Our target is a cupin from Acidithiobacillus marinus.

Here is its sequence: MLAGLRVVKMLLSHTVRFCEKIQVRRSPDQVIGGASHPYLLRWFLLPKNRYFNVYLHVFLRSDDDRAMHDHPWHNMSYLVHGAYIEHRQSIGGLDSDQLQRPGSIVFRKATQAHRIELIDDAPCTSLFFTGPKIREWGFYTPQGWVHWRDFLDNPNA

And here is the minibinder we start from: MANGYTEAEVARRLLRLMPNISPENRRNLARLAESGGEEPPDPSRKRRIRVLTRAEAARFDSGEL

Folding the sequences together gives this model.
Amino acid sequence: MLAGLRVVKMLLSHTVRFCEKIQVRRSPDQVIGGASHPYLLRWFLLPKNRYFNVYLHVFLRSDDDRAMHDHPWHNMSYLVHGAYIEHRQSIGGLDSDQLQRPGSIVFRKATQAHRIELIDDAPCTSLFFTGPKIREWGFYTPQGWVHWRDFLDNPNA
Amino acid sequence: MANGYTEAEVARRLLRLMPNISPENRRNLARLAESGGEEPPDPSRKRRIRVLTRAEAARFDSGEL
Repeated sequence: MLAGLRVVKMLLSHTVRFCEKIQVRRSPDQVIGGASHPYLLRWFLLPKNRYFNVYLHVFLRSDDDRAMHDHPWHNMSYLVHGAYIEHRQSIGGLDSDQLQRPGSIVFRKATQAHRIELIDDAPCTSLFFTGPKIREWGFYTPQGWVHWRDFLDNPNA
Repeated sequence: MANGYTEAEVARRLLRLMPNISPENRRNLARLAESGGEEPPDPSRKRRIRVLTRAEAARFDSGEL
């Protein structure tokens, strides 16, 4: 039991250093949310492809708290630095709010709606893994599910 | 329409926006931010800084960009 915890802490420590090295070595491939108030910084850790992608993410702002979103692919996050609350939509039951800390690994089916809330607006670093596109994705509003194109092109809808 | 930003311009913004970066990483970003000149394009590089709106990032994630 204690040896397993030491291995987990060592893996996290090595992963933190790896992510810092990437950030020092080069600028992000994408700066999402515009240059004035960026929301998410993304580095491609593999060449972009349609089967399996690995991103280094730095969240600078929380997701919009008006609507949770799903994804076009199954995905997994490995939180490397910082902490956040993941809000998940529950169907027919309790919504769940989960504190995620460095070392947390979270797998999500593409259909899982969620949003990320940064603690004290402090940036978080994660590794993000995606599979191939398997669906259209969007946002869950009081009027129901809205395709990402409709929601993001009409932000007050 | 996203305009391409140079690596120096992005580095300057990151220095302002990422207060938790290590001192070494901050110095390296500062050096890049102060390079001043345009680095010649390297067509063999597959990386290019793209500043995207949230909608443009969604198009990318959906395979449309």

Every structure and binding outcome here is a prediction about the interface, and none has been checked by experiment.

Our first design changes the binder from S to P at position 22, N to L at position 25 and A to E at position 55. Computed binding goes up. S22 has no lasting partner, whereas proline rests against target V58 and P123. Position 25 trades target V24 for W43. These nonpolar contacts plausibly outweigh placing E55 near the target's negative D153, though we cannot separate the effects. We keep all three mutations, and this becomes the reference, the best design so far, which we build on and compare against.

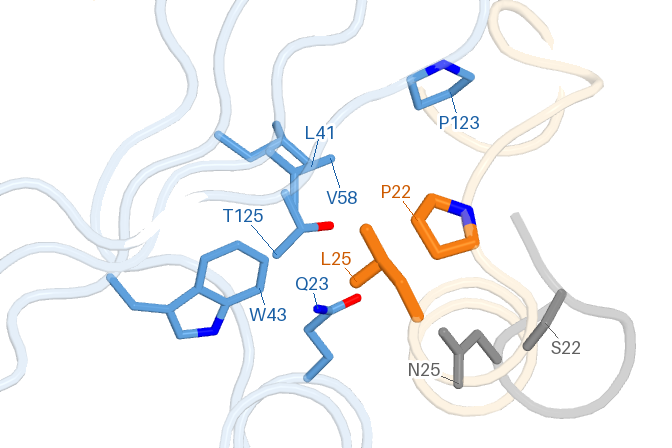
N to L at position 25 and S to P at position 22 near target W43, V58 and P123, with the old binder overlaid on the new pose, old side chains gray, new ones orange and target residues blue. These views use one predicted model apiece and draw its polar contacts as dashes; the text follows the consensus of the predictions, so the two can differ.

Next we take M to L at position 18 and R to K at position 27. The predicted effect is negative. Methionine reaches target L60 and R61, while the shorter, branched leucine keeps only L60. Neither residue at position 27 steadily engages the target, so lost reach is the likelier cause. The reference stays.

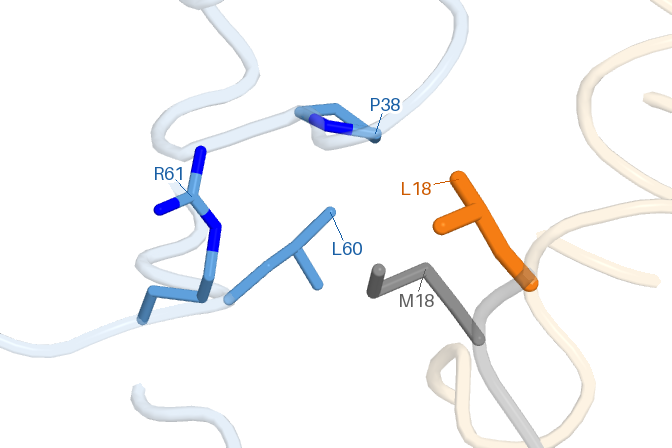
M to L at position 18, beside target P38, L60 and R61.

What about V to A at position 10 with E to Q at position 55? Predicted affinity decreases. Q55 looks comfortable, lying against target L152 and hydrogen bonding to D153. But A10 gives up a light touch on target V31, and binder R13, L14 and L17 lose contacts too. Perhaps valine helps seat that first helix. We keep neither mutation.

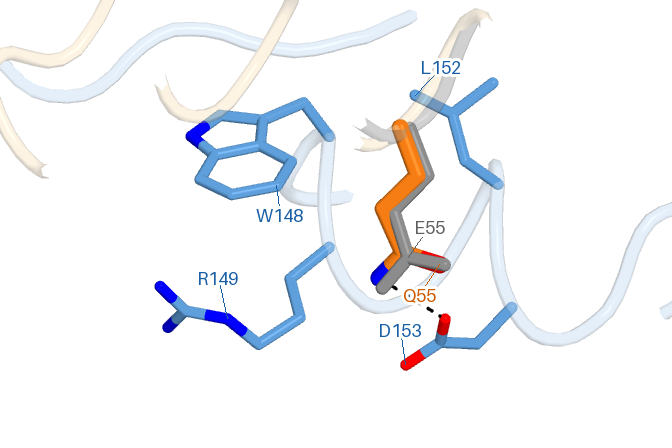
E to Q at position 55, with target W148, R149, L152 and D153.

Now we combine L to I at position 14, E to D at position 24 and V to S at position 51. By the model, this design is less likely to bind. L14 sits against target P38 and L41, which isoleucine only grazes. D24 shifts from target E20 to V24, and S51 exchanges packing on target G34 and A35 for a hydrogen bond to the A35 backbone. Poorer nonpolar packing may be the cost, and we return to the reference.

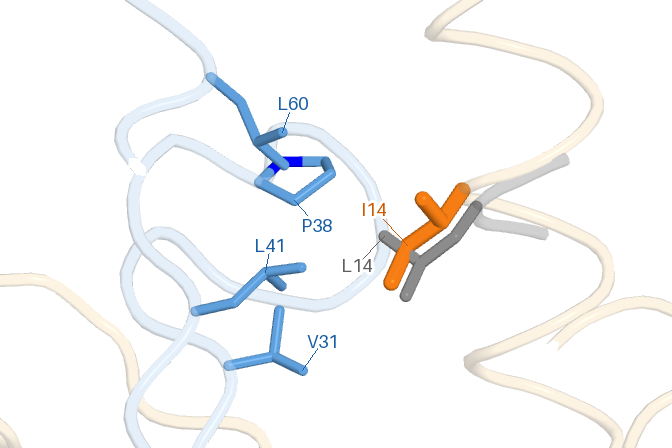
L to I at position 14, among target V31, P38, L41 and L60.

Consider R to T at position 13, R to S at position 31 and R to L at position 47. Together they are predicted to destabilize the complex. These arginines hydrogen bond to the target backbone at A35, V24 and S27, respectively, and R47 also forms a salt bridge with target D29. The shorter, uncharged replacements make none of those bonds, which probably explains the result. The arginines stay.

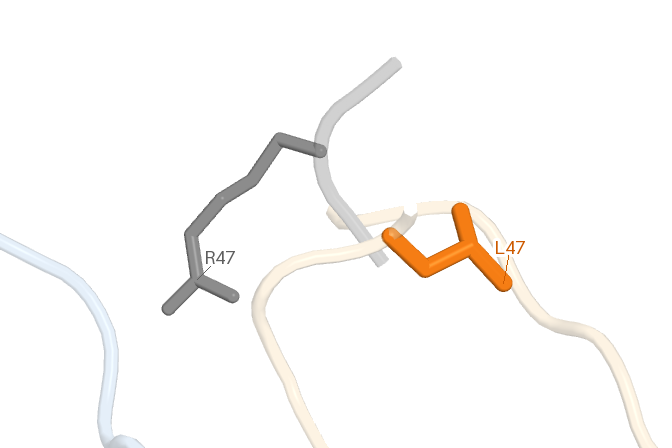
R to L at position 47, with the old binder overlaid on the new pose and no target residue near enough to draw.

Then come R to N at position 50, R to K at position 54 and R to Q at position 59. Computed binding goes down sharply. In the reference, R50 pairs its backbone with target D29 and V31, R54 leans on target Y39, and R59 on target W148. The mutant cannot be placed reliably, so there are no new contacts to explain the drop. We discard it.

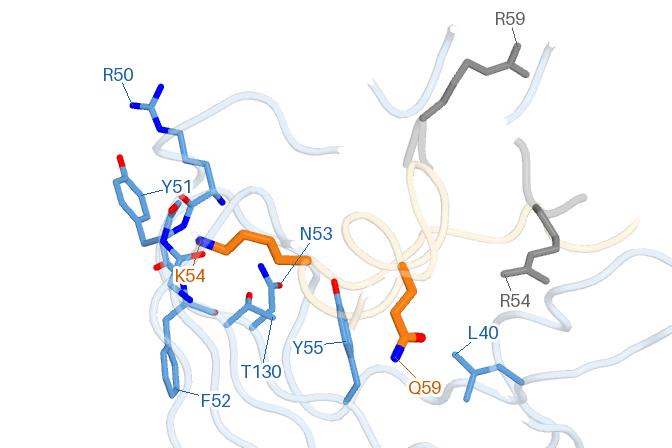
R to K at position 54 and R to Q at position 59, overlaid on the earlier pose, with target residues including L40, Y51 and F52.

We turn to T to Q at position 53 and F to L at position 60. Here the predicted effect is negative. Position 53 skims target G33 and G34 either way. The F60 ring, however, lies against target Q30, F44 and K48, and leucine only brushes Q30 and K48. Losing that broad surface is a reasonable suspect, although contacts also change elsewhere. Neither mutation is retained.

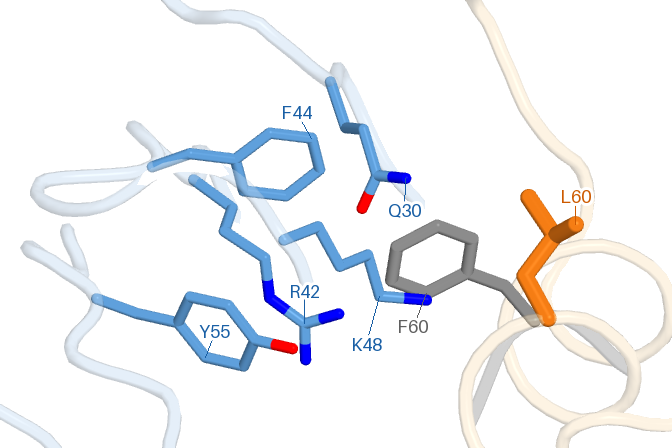
F to L at position 60, facing target Q30, F44 and K48.

Suppose we make E to D at position 24, L to K at position 52 and F to M at position 60. Predicted affinity decreases greatly, and the contacts do not show why. D24 remains near target E20, K52 preserves the backbone pairing, and M60 meets the same partners as phenylalanine. Touching the same residues need not mean fitting equally well. The reference stands.

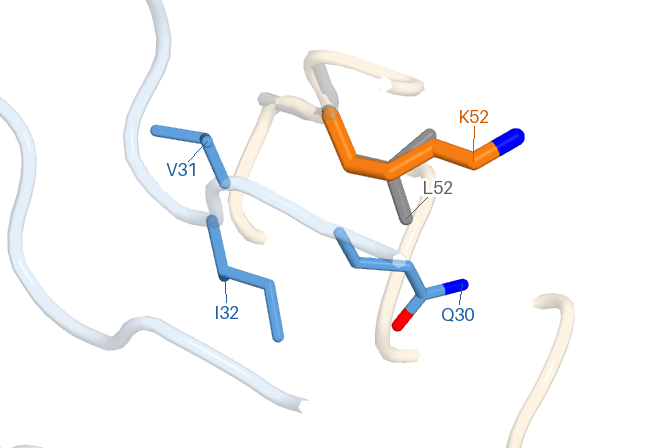
L to K at position 52, alongside target Q30, V31 and I32.

Our next design carries R to F at position 31, F to T at position 60 and S to F at position 62. The model finds it much less likely to bind. F31 loses the hydrogen bond to target V24. T60 bonds through its backbone to target K48, but the ring's packing is gone. F62 touches target E136 and W148 while giving up serine's hydrogen bonds to W137 and W148. Any of these could contribute, and we drop all three.

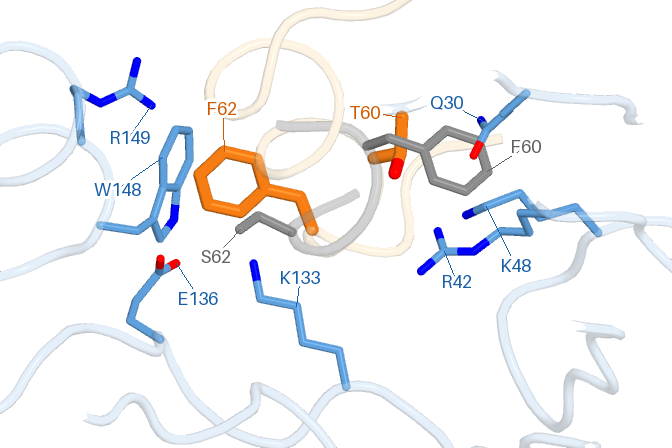
S to F at position 62 and F to T at position 60, with target K48, K133, E136 and W148.

Now take R to A at position 27 and R to P at position 54. This pair is predicted to stabilize the complex. Position 27 still has no steady target partner, while position 54 moves from target Y39 to G33. It sits at the start of the binder's fourth helix, where proline is often well suited, so a stiffer backbone may help. Both mutations enter the new reference.

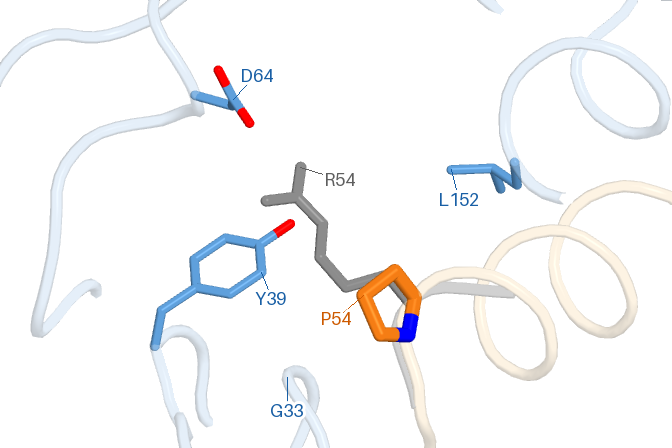
R to P at position 54, near target G33 and Y39.

From there we try E to F at position 24, R to Y at position 31 and S to A at position 62. The predicted effect is strongly negative. F24 removes a like-charge pairing with target E20 and adds contact with Q23, but Y31 loses a faint touch on target V24. A62 cannot make serine's hydrogen bonds to target W137 and W148, and binder E7, R13 and N28 also lose contacts. With losses so scattered, we cannot blame one mutation. The reference is unchanged.

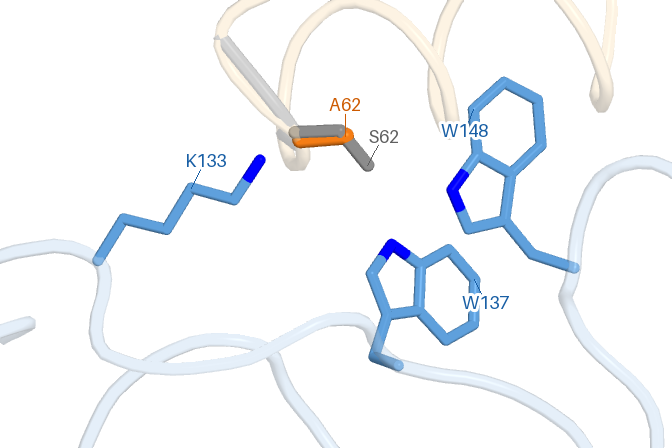
S to A at position 62, beside target K133, W137 and W148.

Let's look at N to G at position 20, P to S at position 22 and L to N at position 25. Computed binding falls steeply. G20 loses the hydrogen bonds to the target backbone at L60 and D121, S22 lets go of target V58 and P123, and N25 leaves target Q23 and W43. The binder also shifts, suggesting that this stretch helps anchor it. We keep the reference.

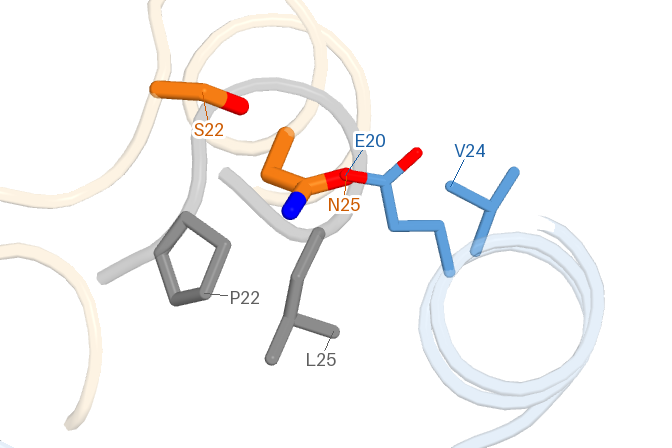
L to N at position 25 and P to S at position 22 near target E20 and V24, with the old binder overlaid on the new pose.

What happens with Y to W at position 5, N to Q at position 20 and E to Y at position 55? Predicted affinity decreases. Y55 spreads across target W148, R149 and their neighbors, hydrogen bonding to R149. But the binder sits differently: W5 meets target F18 instead of A35, and Q20 trades its bonds to target L60 and D121 for contact with I105. The new contacts apparently fail to repay those lost, so we set this design aside.

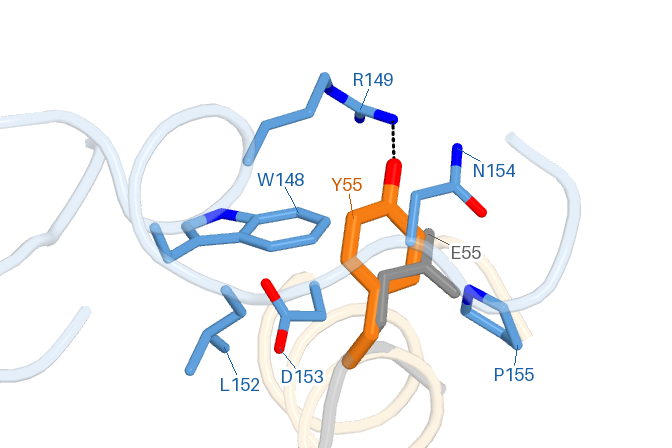
E to Y at position 55, with target W148, R149 and L152 through P155.

Next are M to L at position 18, R to F at position 47 and F to A at position 60. They are predicted to destabilize the complex severely. L18 retains target P38 and L60. F47, though, loses the hydrogen bonds to target S27 and the salt bridge to D29, and A60 no longer covers target Q30, F44 and K48. These two positions are the likelier causes. Nothing carries forward.

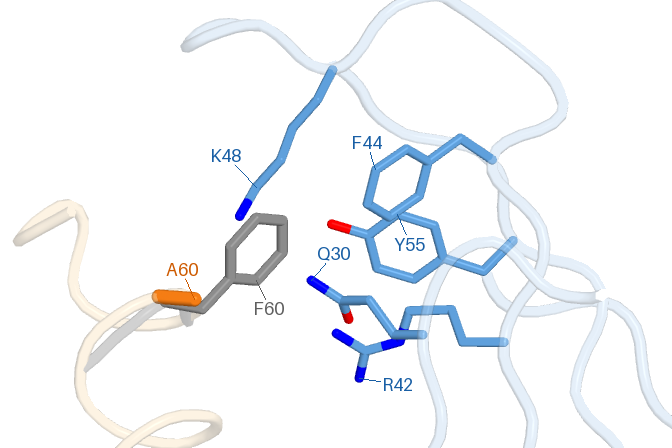
F to A at position 60, opposite target Q30, F44 and K48.

Another design brings N to D at position 20, L to R at position 25 and A to L at position 58. By the model, binding becomes far less likely. No dependable bound arrangement emerges, so we can only speculate. Aspartate lacks the donor that N20 offers the target backbone, arginine puts charge where L25 meets target W43, and leucine may crowd the spot where A58 meets target W137 and W148. The reference holds.

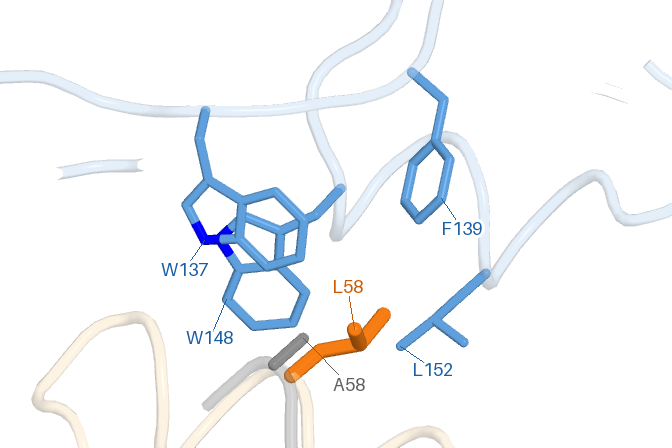
A to L at position 58, among target W137, F139, W148 and L152.

Now we make I to V at position 49, V to S at position 51 and E to N at position 64. Computed binding goes down a long way. In the reference, I49 rests on target S27 and P28, V51 on target G34 and A35, and E64 pairs with target R149. Less nonpolar surface and a missing charge could both hurt, but the mutant's placement is too uncertain to tell. We leave these mutations behind.

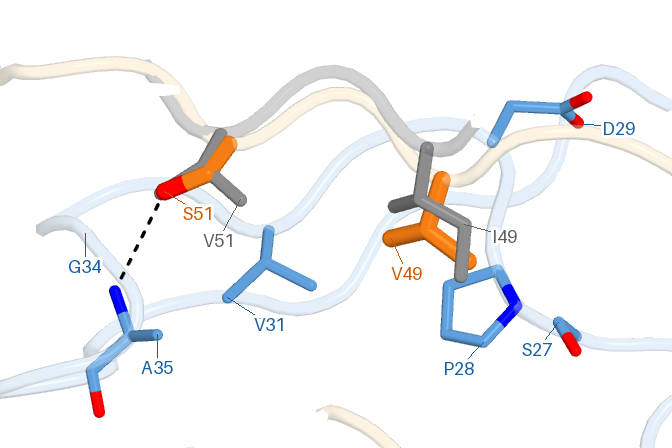
I to V at position 49 and V to S at position 51, along target S27, P28, G34 and A35.

Consider P to D at position 40, P to A at position 43 and S to A at position 62. Predicted affinity increases, for reasons the contacts do not reveal. Positions 40 and 43 have no steady target partner before or after. A62 keeps its backbone bond to target K133 and its packing on W148, but loses the hydrogen bonds to target W137 and W148, so those are dispensable here. Replacing the prolines might help the binder's own fold. We keep all three mutations.

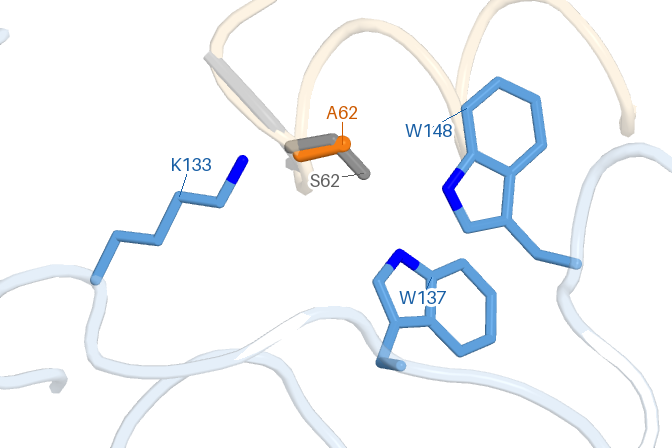
S to A at position 62, with target K133, W137 and W148.

That design is our best overall, with computed binding far above the start. It carries P22, L25, A27, D40, A43, P54, E55 and A62.

Here is its sequence: MANGYTEAEVARRLLRLMPNIPPELRANLARLAESGGEEDPDASRKRRIRVLTPEEAARFDAGEL

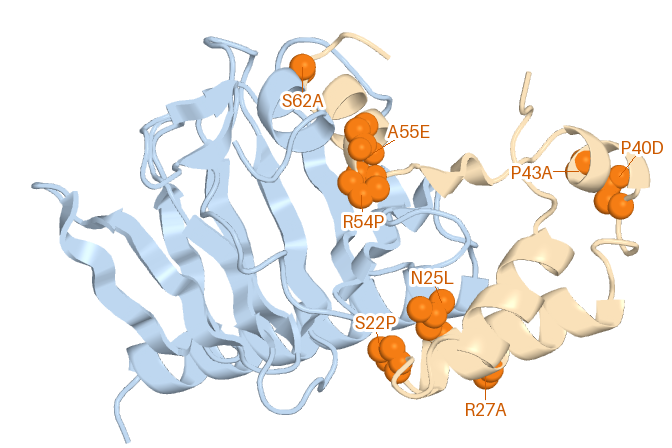
The whole final complex, with the target pale blue, the binder pale orange and side chains that differ from the start as orange spheres.

So what does this target want? Our mutations come in groups, so each preference is an inference. The predictions favor a binder strand whose positions 50 and 52 pair with the target backbone between D29 and G34, with nonpolar side chains at 49, 51 and 52. Just before it, they favor arginine at 47, reaching target S27 and D29.

Across the first two helices and their connecting loop, they favor well-fitted nonpolar residues: L14 against target P38 and L41, M18 against target L60, P22 against target V58 and P123, and L25 against target W43. Binder R13 and N20 supply hydrogen bond donors to the target backbone.

In the fourth helix, they favor proline at 54, an aromatic ring at 60 against target Q30, F44 and K48, and small residues at 58 and 62 beside target W148. The acidic binder residues D61, which we never vary, and E64 pair with target R42 and R149.

The predictions argue against replacing the binder's F60, making its nonpolar anchors polar, removing the charge at 47 or adding bulk at 58 and 62. They also caution us against trusting a new contact when established ones elsewhere are lost along with it.